# Minibinder design against a bacterial MarR family regulator

The binder covered a largely helical surface of a bacterial MarR family transcriptional regulator. That surface ran along a helix near the N-terminus, where leucines mix with arginines, and across a short loop to a tryptophan at the start of another helix. Every structure and binding outcome here was computed, and none was measured.

Target: MDDESTHEPTLEDFALAISLLVRRIRADAPPELREFSWTQKAVLTRLEKEGAMTSADLARAERIKPQSMSSAIASLVTMGLIERHAHPTDGRQMLIKLSAKGTKLRRTTREAKHAWLAQAITRLNKQEQALLFKAGALIARMVEDERD

Starting minibinder, 77 residues: MRRPREVRIPIRAEMRGRPVIVAFYFDLDGFDEPEFEVYDEGGNLLADEFDDSDLTEDIAVRADAAFIEYLLARRRR

Here is the predicted structure of the unmutated complex.
């Protein structure tokens, strides 16, 4: 019989568990993502979320220096992951958007990124799974309530 | 201001074709992404030479994995 003093998690225990989970999910990142810089990843993520943007809008939204943004965009274009298109109302501006290859990369890596989590959940019994998903909903609500 | 409790995780890597040591500073009391500093192999700080544009996901993932091992060892107590 183990020590009874360990059955109630503290706030510190909860915070540590969340940190472990986030870190473990990140540690299972697909090999394709491993070669990207944090700046390149931020650009792909933003374009996936918000669609076509100018370079200036991207730099502002991500709080990235213009030189680093310019370099990241050039590299991603060379990789075929993003494209430049003429701005519909100002031909001197270029819109940046995900290419078809970039969209596919984001979809496949997102699906693979959760592979460990999905498998880890299947090792839990049904009651534990239900509890875990309810906890996820509570966490999302706590963050959402802070905003609204 | 208070300094948070930090765990230093050194990762051997290559940045801009140079062998370096990337030291990540994880906060035991928080969830933020770690700060990092870059050193040459001799232990000299390469201040302000590198930023997020040089930090690949591979280096970050390796740091996360090492910190996970540290946290798991801490929990076994």
């Amino acid at each position: 019989m183990d020590d009874e003093s360990t059955h109630e998690p503290t706030l510190e225990d909860f915070a540590l568990a969340i940190s472990l989970l986030v870190r473990r999910i990140r540690a299972d990142a697909p090999p394709e993502l491993r070669e990207f810089s944090w700046t390149q990843k931020a650009v792909l993520t933003r374009l996936e979320k918000e669609g076509a943007m100018t370079s200036a809008d991207l730099a502002r939204a991500e709080r990235i220096k213009p030189q680093s943004m310019s370099s990241a965009i050039a590299s991603l274009v060379t990789m075929g992951l993003i494209e430049r298109h003429a701005h519909p109302t100002d031909g001197r501006q270029m819109l940046i958007k995900l290419s078809a290859k970039g969209t596919k990369l984001r979809r496949t890596t997102r699906e693979a990124k959760h592979a460990w989590l999905a498998q880890a959940i299947t090792r839990l019994n049904k009651q534990e799974q239900a509890l875990l998903f309810k906890a996820g909903a509570l966490i999302a609500r706590m963050v959402e309530d802070e905003r609204d | 201001m208070r300094r948070p409790r930090e765990v230093r995780i050194p990762i051997r890597a290559e940045m801009r074709g140079r062998p370096v040591i990337v030291a990540f500073y994880f906060d035991l009391d928080g969830f933020d992404e770690p700060e990092f500093e870059v050193y040459d192999e001799g232990g000299n700080l390469l201040a302000d030479e590198f930023d997020d544009s040089d930090l690949t996901e591979d280096i970050a993932v390796r740091a996360d994995a090492a910190f996970i091992e540290y946290l798991l060892a801490r929990r076994r107590r």

Each step edited the current lead, initially the starting minibinder, and was compared with it. Residues belong to the binder unless identified as the target's.

## Step 1: S53E, E57M, D64G

S53E, E57M and D64G together likely disfavored complex formation strongly, and were dropped. S53 had hydrogen-bonded to target T39, while E57 had formed a salt bridge with target K41, and D64 with target R23 and R26. Removing those acids may have mattered, but the variant could not be placed reliably and no edit was isolated.

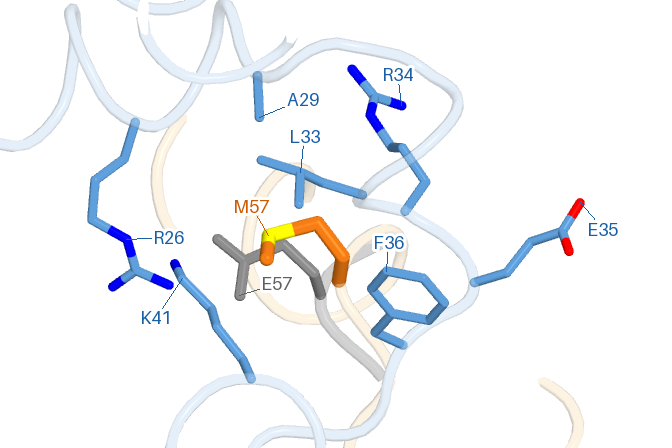
E57M overlaid on the earlier pose near target R34, F36 and K41, with the old side chain gray, the new orange and target residues blue. Only one of the repeated predictions is pictured each time, with dashes for its possible hydrogen bonds; the text follows the consensus of the predictions, so the two can differ.

## Step 2: S53L, D64W, R75D

The binder with S53L, D64W and R75D was a far weaker predicted hit than the current lead, which stayed. The edits removed the hydroxyl facing target T39, the acid facing the target's arginines and the arginine lying against target L16. Without a dependable pose, the cause remained unclear.

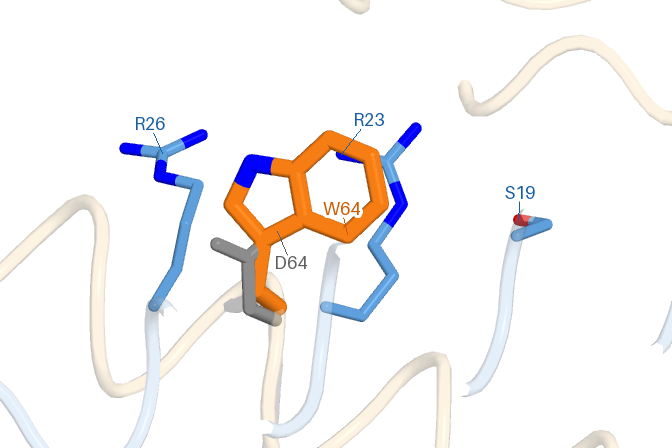
D64W overlaid on the earlier pose near target S19, R23 and R26.

## Step 3: D29L

For D29L, the predicted binding verdict was favorable, and the variant became the current lead. The loop aspartate had made no lasting contact, whereas leucine packed against target A15 and L16, plausibly a better match for that nonpolar patch. L28 also reached target L16, while L71 and R75 left it.

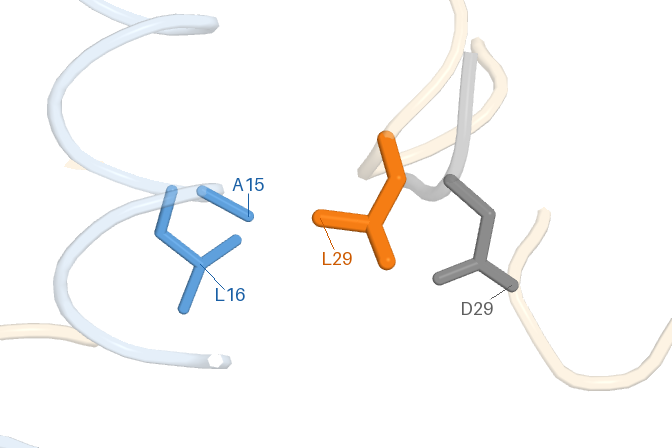
D29L beside target A15 and L16, with the old binder overlaid on the new pose.

## Step 4: L55I, A60G

Introduced together, L55I and A60G improved predicted binding and were kept. Isoleucine preserved leucine's packing and backbone hydrogen bond with target W38, while glycine gave up most of alanine's contact with that residue. The contacts did not explain the gain.

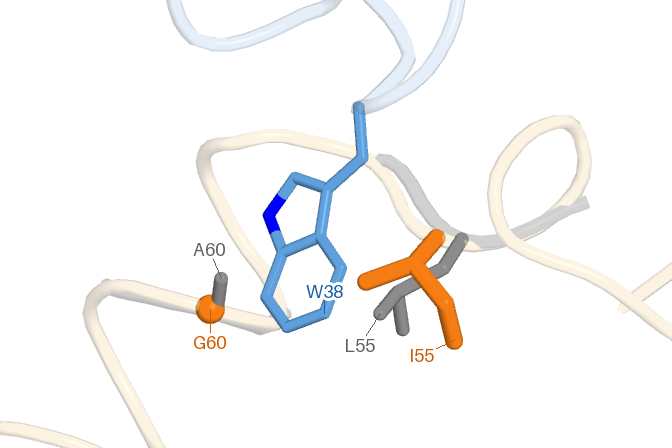
L55I and A60G around target W38.

## Step 5: S53L

The S53L variant was predicted to perform worse than the current lead and was set aside. Leucine kept the backbone hydrogen bond to target T39 and packed against target T39, S68 and A72, but lost serine's side-chain hydrogen bond. L29 also left target A15. A small polar residue seemed to suit this loop position better.

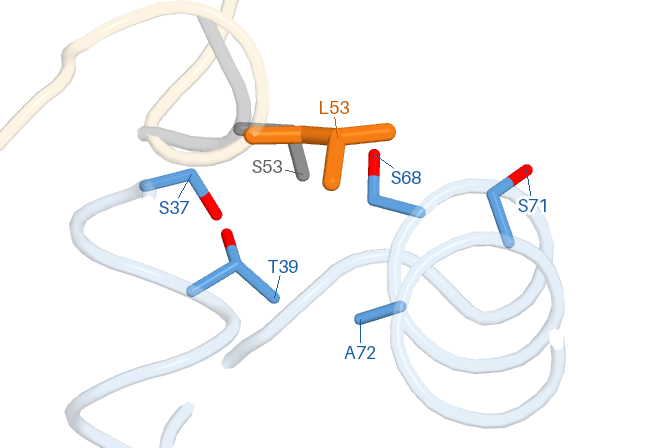
S53L near target T39, S68 and A72.

## Step 6: D64L

D64L likely left complex formation about unchanged, and was not adopted. By now D64 only grazed target R23, R26 and A27, so there was little to lose. Leucine packed against them, as arginine's long hydrocarbon stem permits, without an evident net benefit.

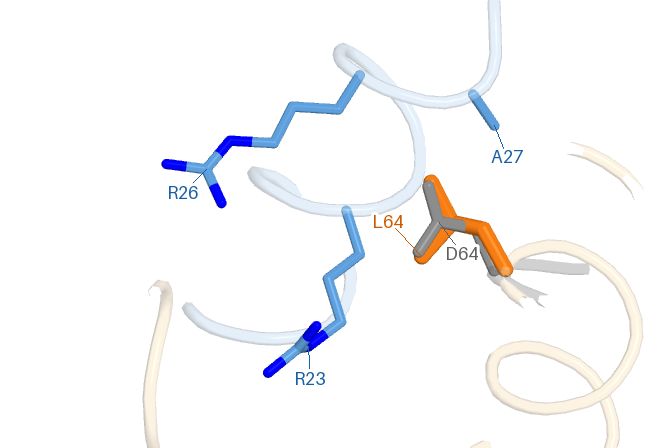
D64L beside target R23, R26 and A27.

## Step 7: D52P, D58S

The binder with D52P and D58S was a weaker predicted hit and was discarded. Both positions kept their backbone hydrogen bonds, but proline no longer packed against target W38, and serine lost aspartate's packing and salt bridge with target R34. Either loss could have contributed.

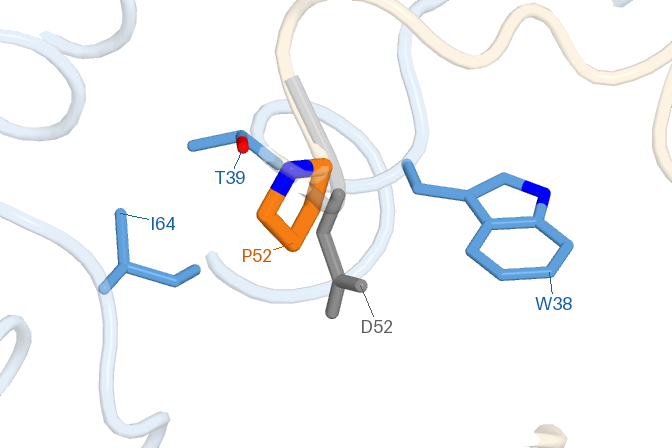
D52P near target W38, T39 and I64.

## Step 8: D58I

For D58I, the predicted verdict was strongly unfavorable, so the current lead stood. No reliable pose remained. Serine had also given up the salt bridge to target R34 yet kept a pose, which suggested that a bulky, branched side chain fitted poorly near the start of the binder's helix.

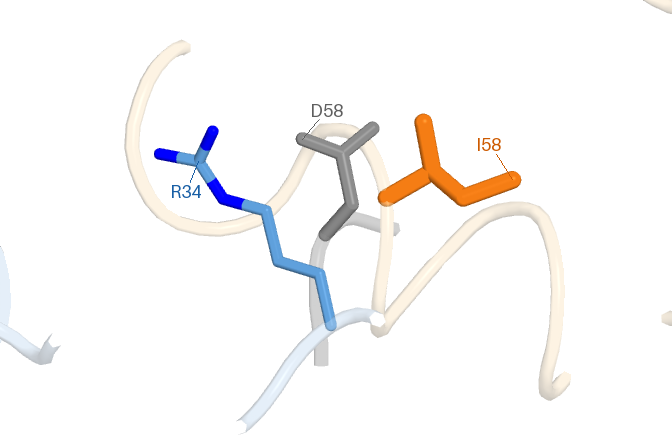
D58I beside target R34.

## Step 9: E33K, D58S, V61D

As a set, E33K, D58S and V61D improved predicted binding and were carried forward. Position 33 traded a salt bridge with target R26 for packing against target W38. S58 kept packing and a backbone bond with target R34, without the salt bridge. Position 61 left target R34 and hydrogen-bonded to the backbone of target D28 and A29, despite the like charge on target D28. No edit could claim the gain alone, but serine was evidently tolerable at 58.

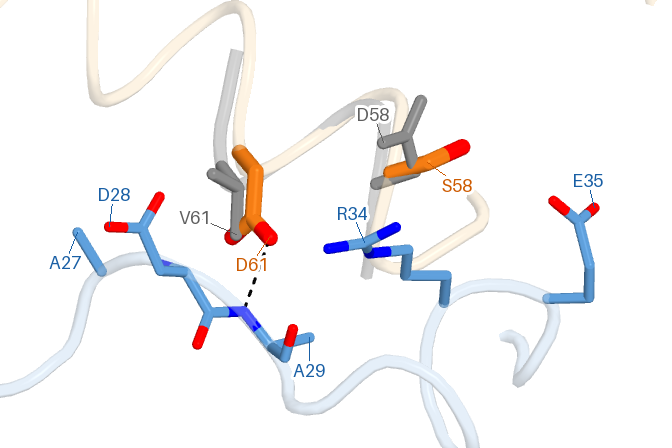
V61D and D58S near target D28, A29 and R34.

## Step 10: D32G, D64L, A65D

The variant with D32G, D64L and A65D was predicted to outperform the current lead and replaced it. Neither D64 nor A65 had held a steady contact; now L64 packed against target S19 and R23, and D65 formed a salt bridge with target R23. Position 32 lost its faint contact with that arginine.

The pose shifted, bringing R5 and L29 onto target L11 and F31 onto target M142. Since D64L alone had been neutral earlier, the gain may have come from its companions or the combination.

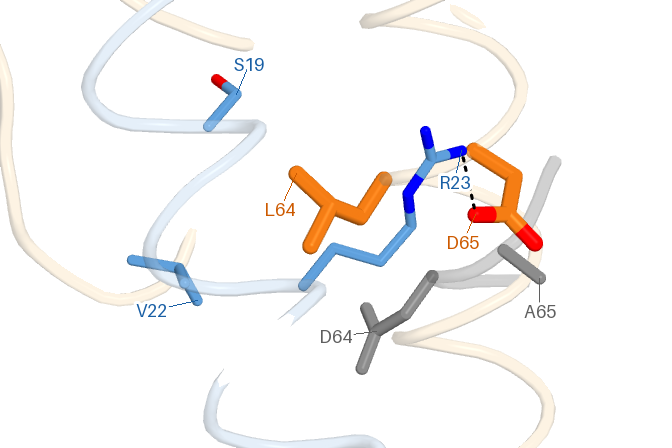
D64L and A65D beside target S19 and R23.

## Step 11: I55K

I55K likely disfavored complex formation by a wide margin, and was rejected. Lysine lost isoleucine's packing and backbone bond with target W38 and merely brushed target F36 and S37. Even F31 lost its distant contact with target M142, suggesting that a hydrophobic residue at 55 helped seat the whole binder.

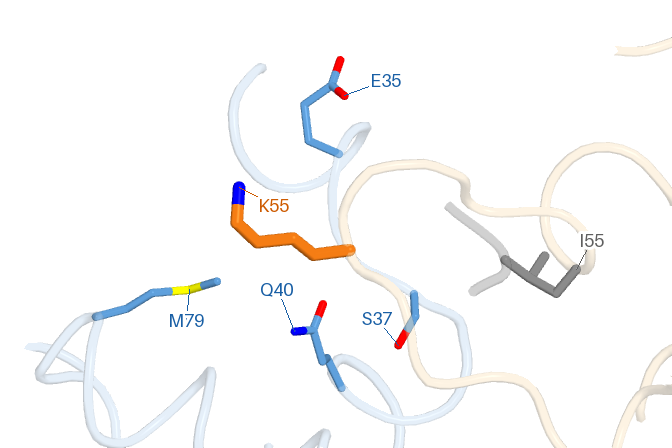
I55K near target E35 and S37, with the old binder overlaid on the new pose.

## Step 12: E57A, I68L

The binder with E57A and I68L was a weaker predicted hit and was not kept. Alanine retained the backbone bonds to target R34 and F36 but lost glutamate's salt bridges with target R26 and K41. L68 touched the same target residues as I68 (S19, L20 and R23), making the missing acid the likelier cause, though it was not isolated.

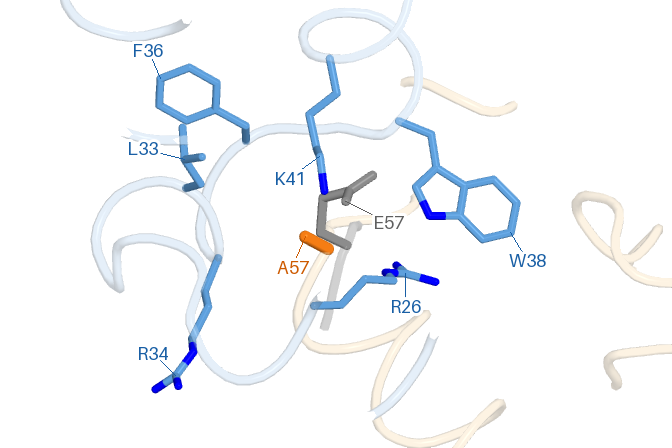
E57A among target R26, R34, F36 and K41.

## Step 13: L28Y, F67L

For L28Y with F67L, the predicted verdict was strongly unfavorable, and both were dropped. Tyrosine extended position 28's packing from target E12 to target L11 and A15, while position 67 stayed marginal. However, the backbone bonds from D52 to target W38 and from S53 to target T39 disappeared, perhaps because the binder sat differently.

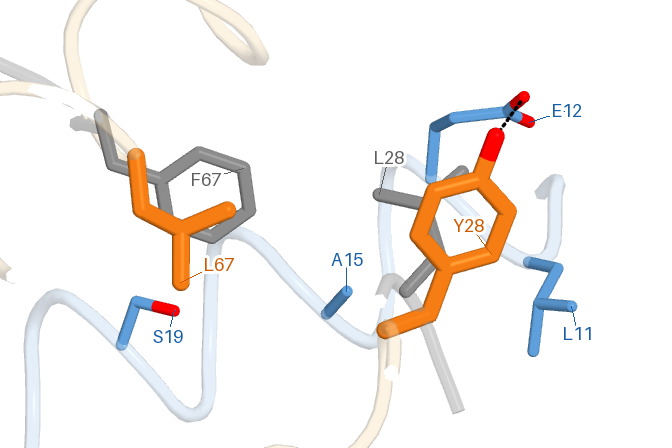
L28Y and F67L near target L11, E12, A15 and S19.

## Step 14: K33D, F36W, D51N

Together, K33D, F36W and D51N were a large setback for predicted binding and were discarded. Positions 33 and 36 still packed against target W38, and 51 still hydrogen-bonded to target S68. Some contacts elsewhere vanished, including L71 with target E12, but these hardly explained so large a drop.

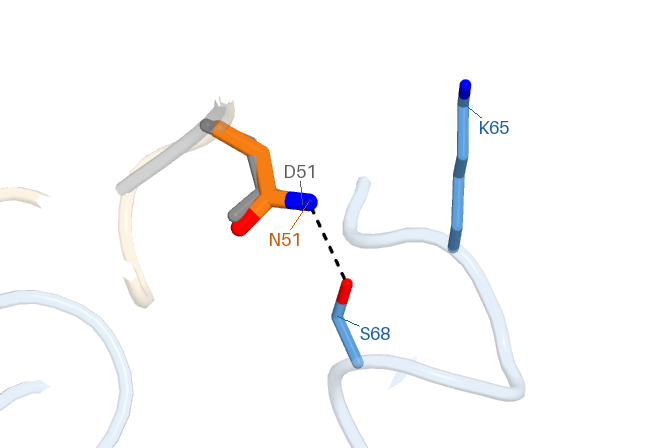
D51N near target K65 and S68.

## Step 15: G30S, L71F

The variant with G30S and L71F was predicted to perform far worse than the current lead, which stayed. Position 30 made no lasting contact either way. Phenylalanine kept only target E12, losing leucine's packing against target A15 and L16, and F31 left target M142 and V143. The ring may have fitted poorly, or the loop may have needed glycine's flexibility.

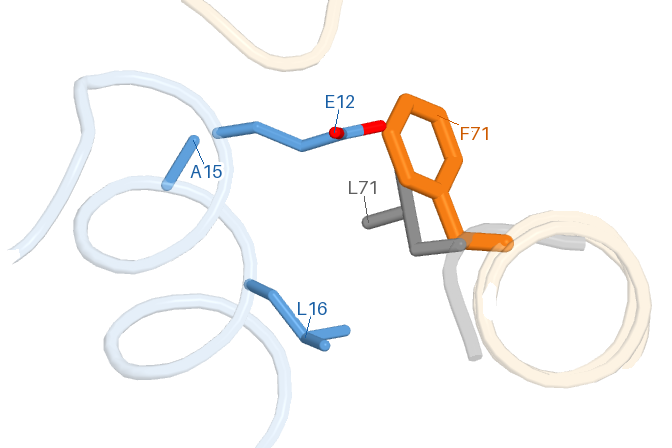
L71F beside target E12, A15 and L16.

## Step 16: F24V, D65E, L72F

F24V, D65E and L72F likely disfavored complex formation severely, and were dropped. F24 had packed against target W38, D65 had paired with target R23, and L72 had rested on target L16. Each edit changed side-chain size while keeping its general character, but with no trustworthy pose the loss could not be traced.

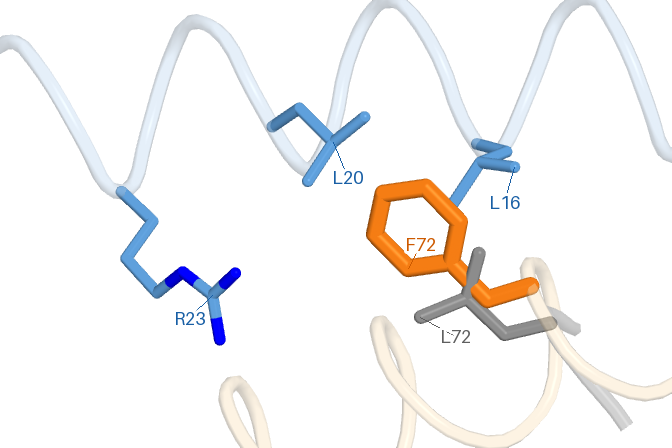
L72F overlaid on the earlier pose near target L16, L20 and R23.

## Step 17: I55N, E57K, D61Q

The binder with I55N, E57K and D61Q was a far weaker predicted hit and was rejected. Asparagine lost the hold on target W38. K57 lost the salt bridges with target R26 and K41, and Q61 the one that D61 had by then formed with target R26. Lost hydrophobic packing and a reversed charge at a basic patch were both plausible causes.

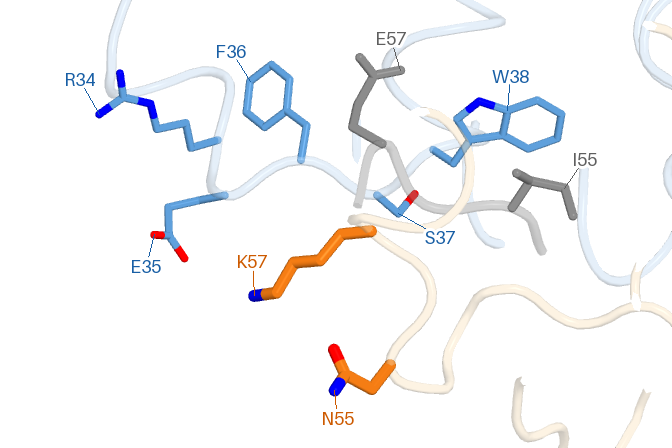
E57K and I55N near target R34, E35 and W38, with the old binder overlaid on the new pose.

## What this target wants from a binder

The best design came from step 10 and carried D29L, D32G, E33K, L55I, D58S, A60G, V61D, D64L and A65D. It had a confidently modelled interface and was predicted to bind far better than the start.

Final minibinder: MRRPREVRIPIRAEMRGRPVIVAFYFDLLGFGKPEFEVYDEGGNLLADEFDDSDITESIGDRALDAFIEYLLARRRR

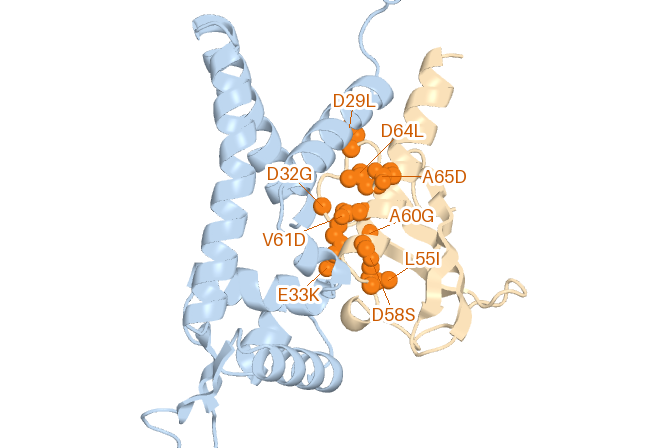
The whole final complex, with the target pale blue, the binder pale orange and side chains that differ from the start as orange spheres.

The predictions favored enclosing target W38 with an aliphatic residue at 55, alongside F24, K33, P34 and F36, and with backbone bonds from 52 and 55. They favored acids at 57, facing target R26 and K41, at 61, facing target R26, and at 65, facing target R23. Small polar residues suited 53 and 58.

Hydrophobic side chains completed the modelled interface. L29 met target L11, while L64, I68, L71 and L72 lay along the target helix from E12 to R23. F31, never edited, packed against target F14, I18, I139, M142 and V143.

The clearest things to avoid, by these predictions, were lysine at 55, isoleucine at 58 and leucine at 53. Removing the acid at 57 or placing aromatics at 28, 71 or 72 also fared poorly, though only in combination with other edits.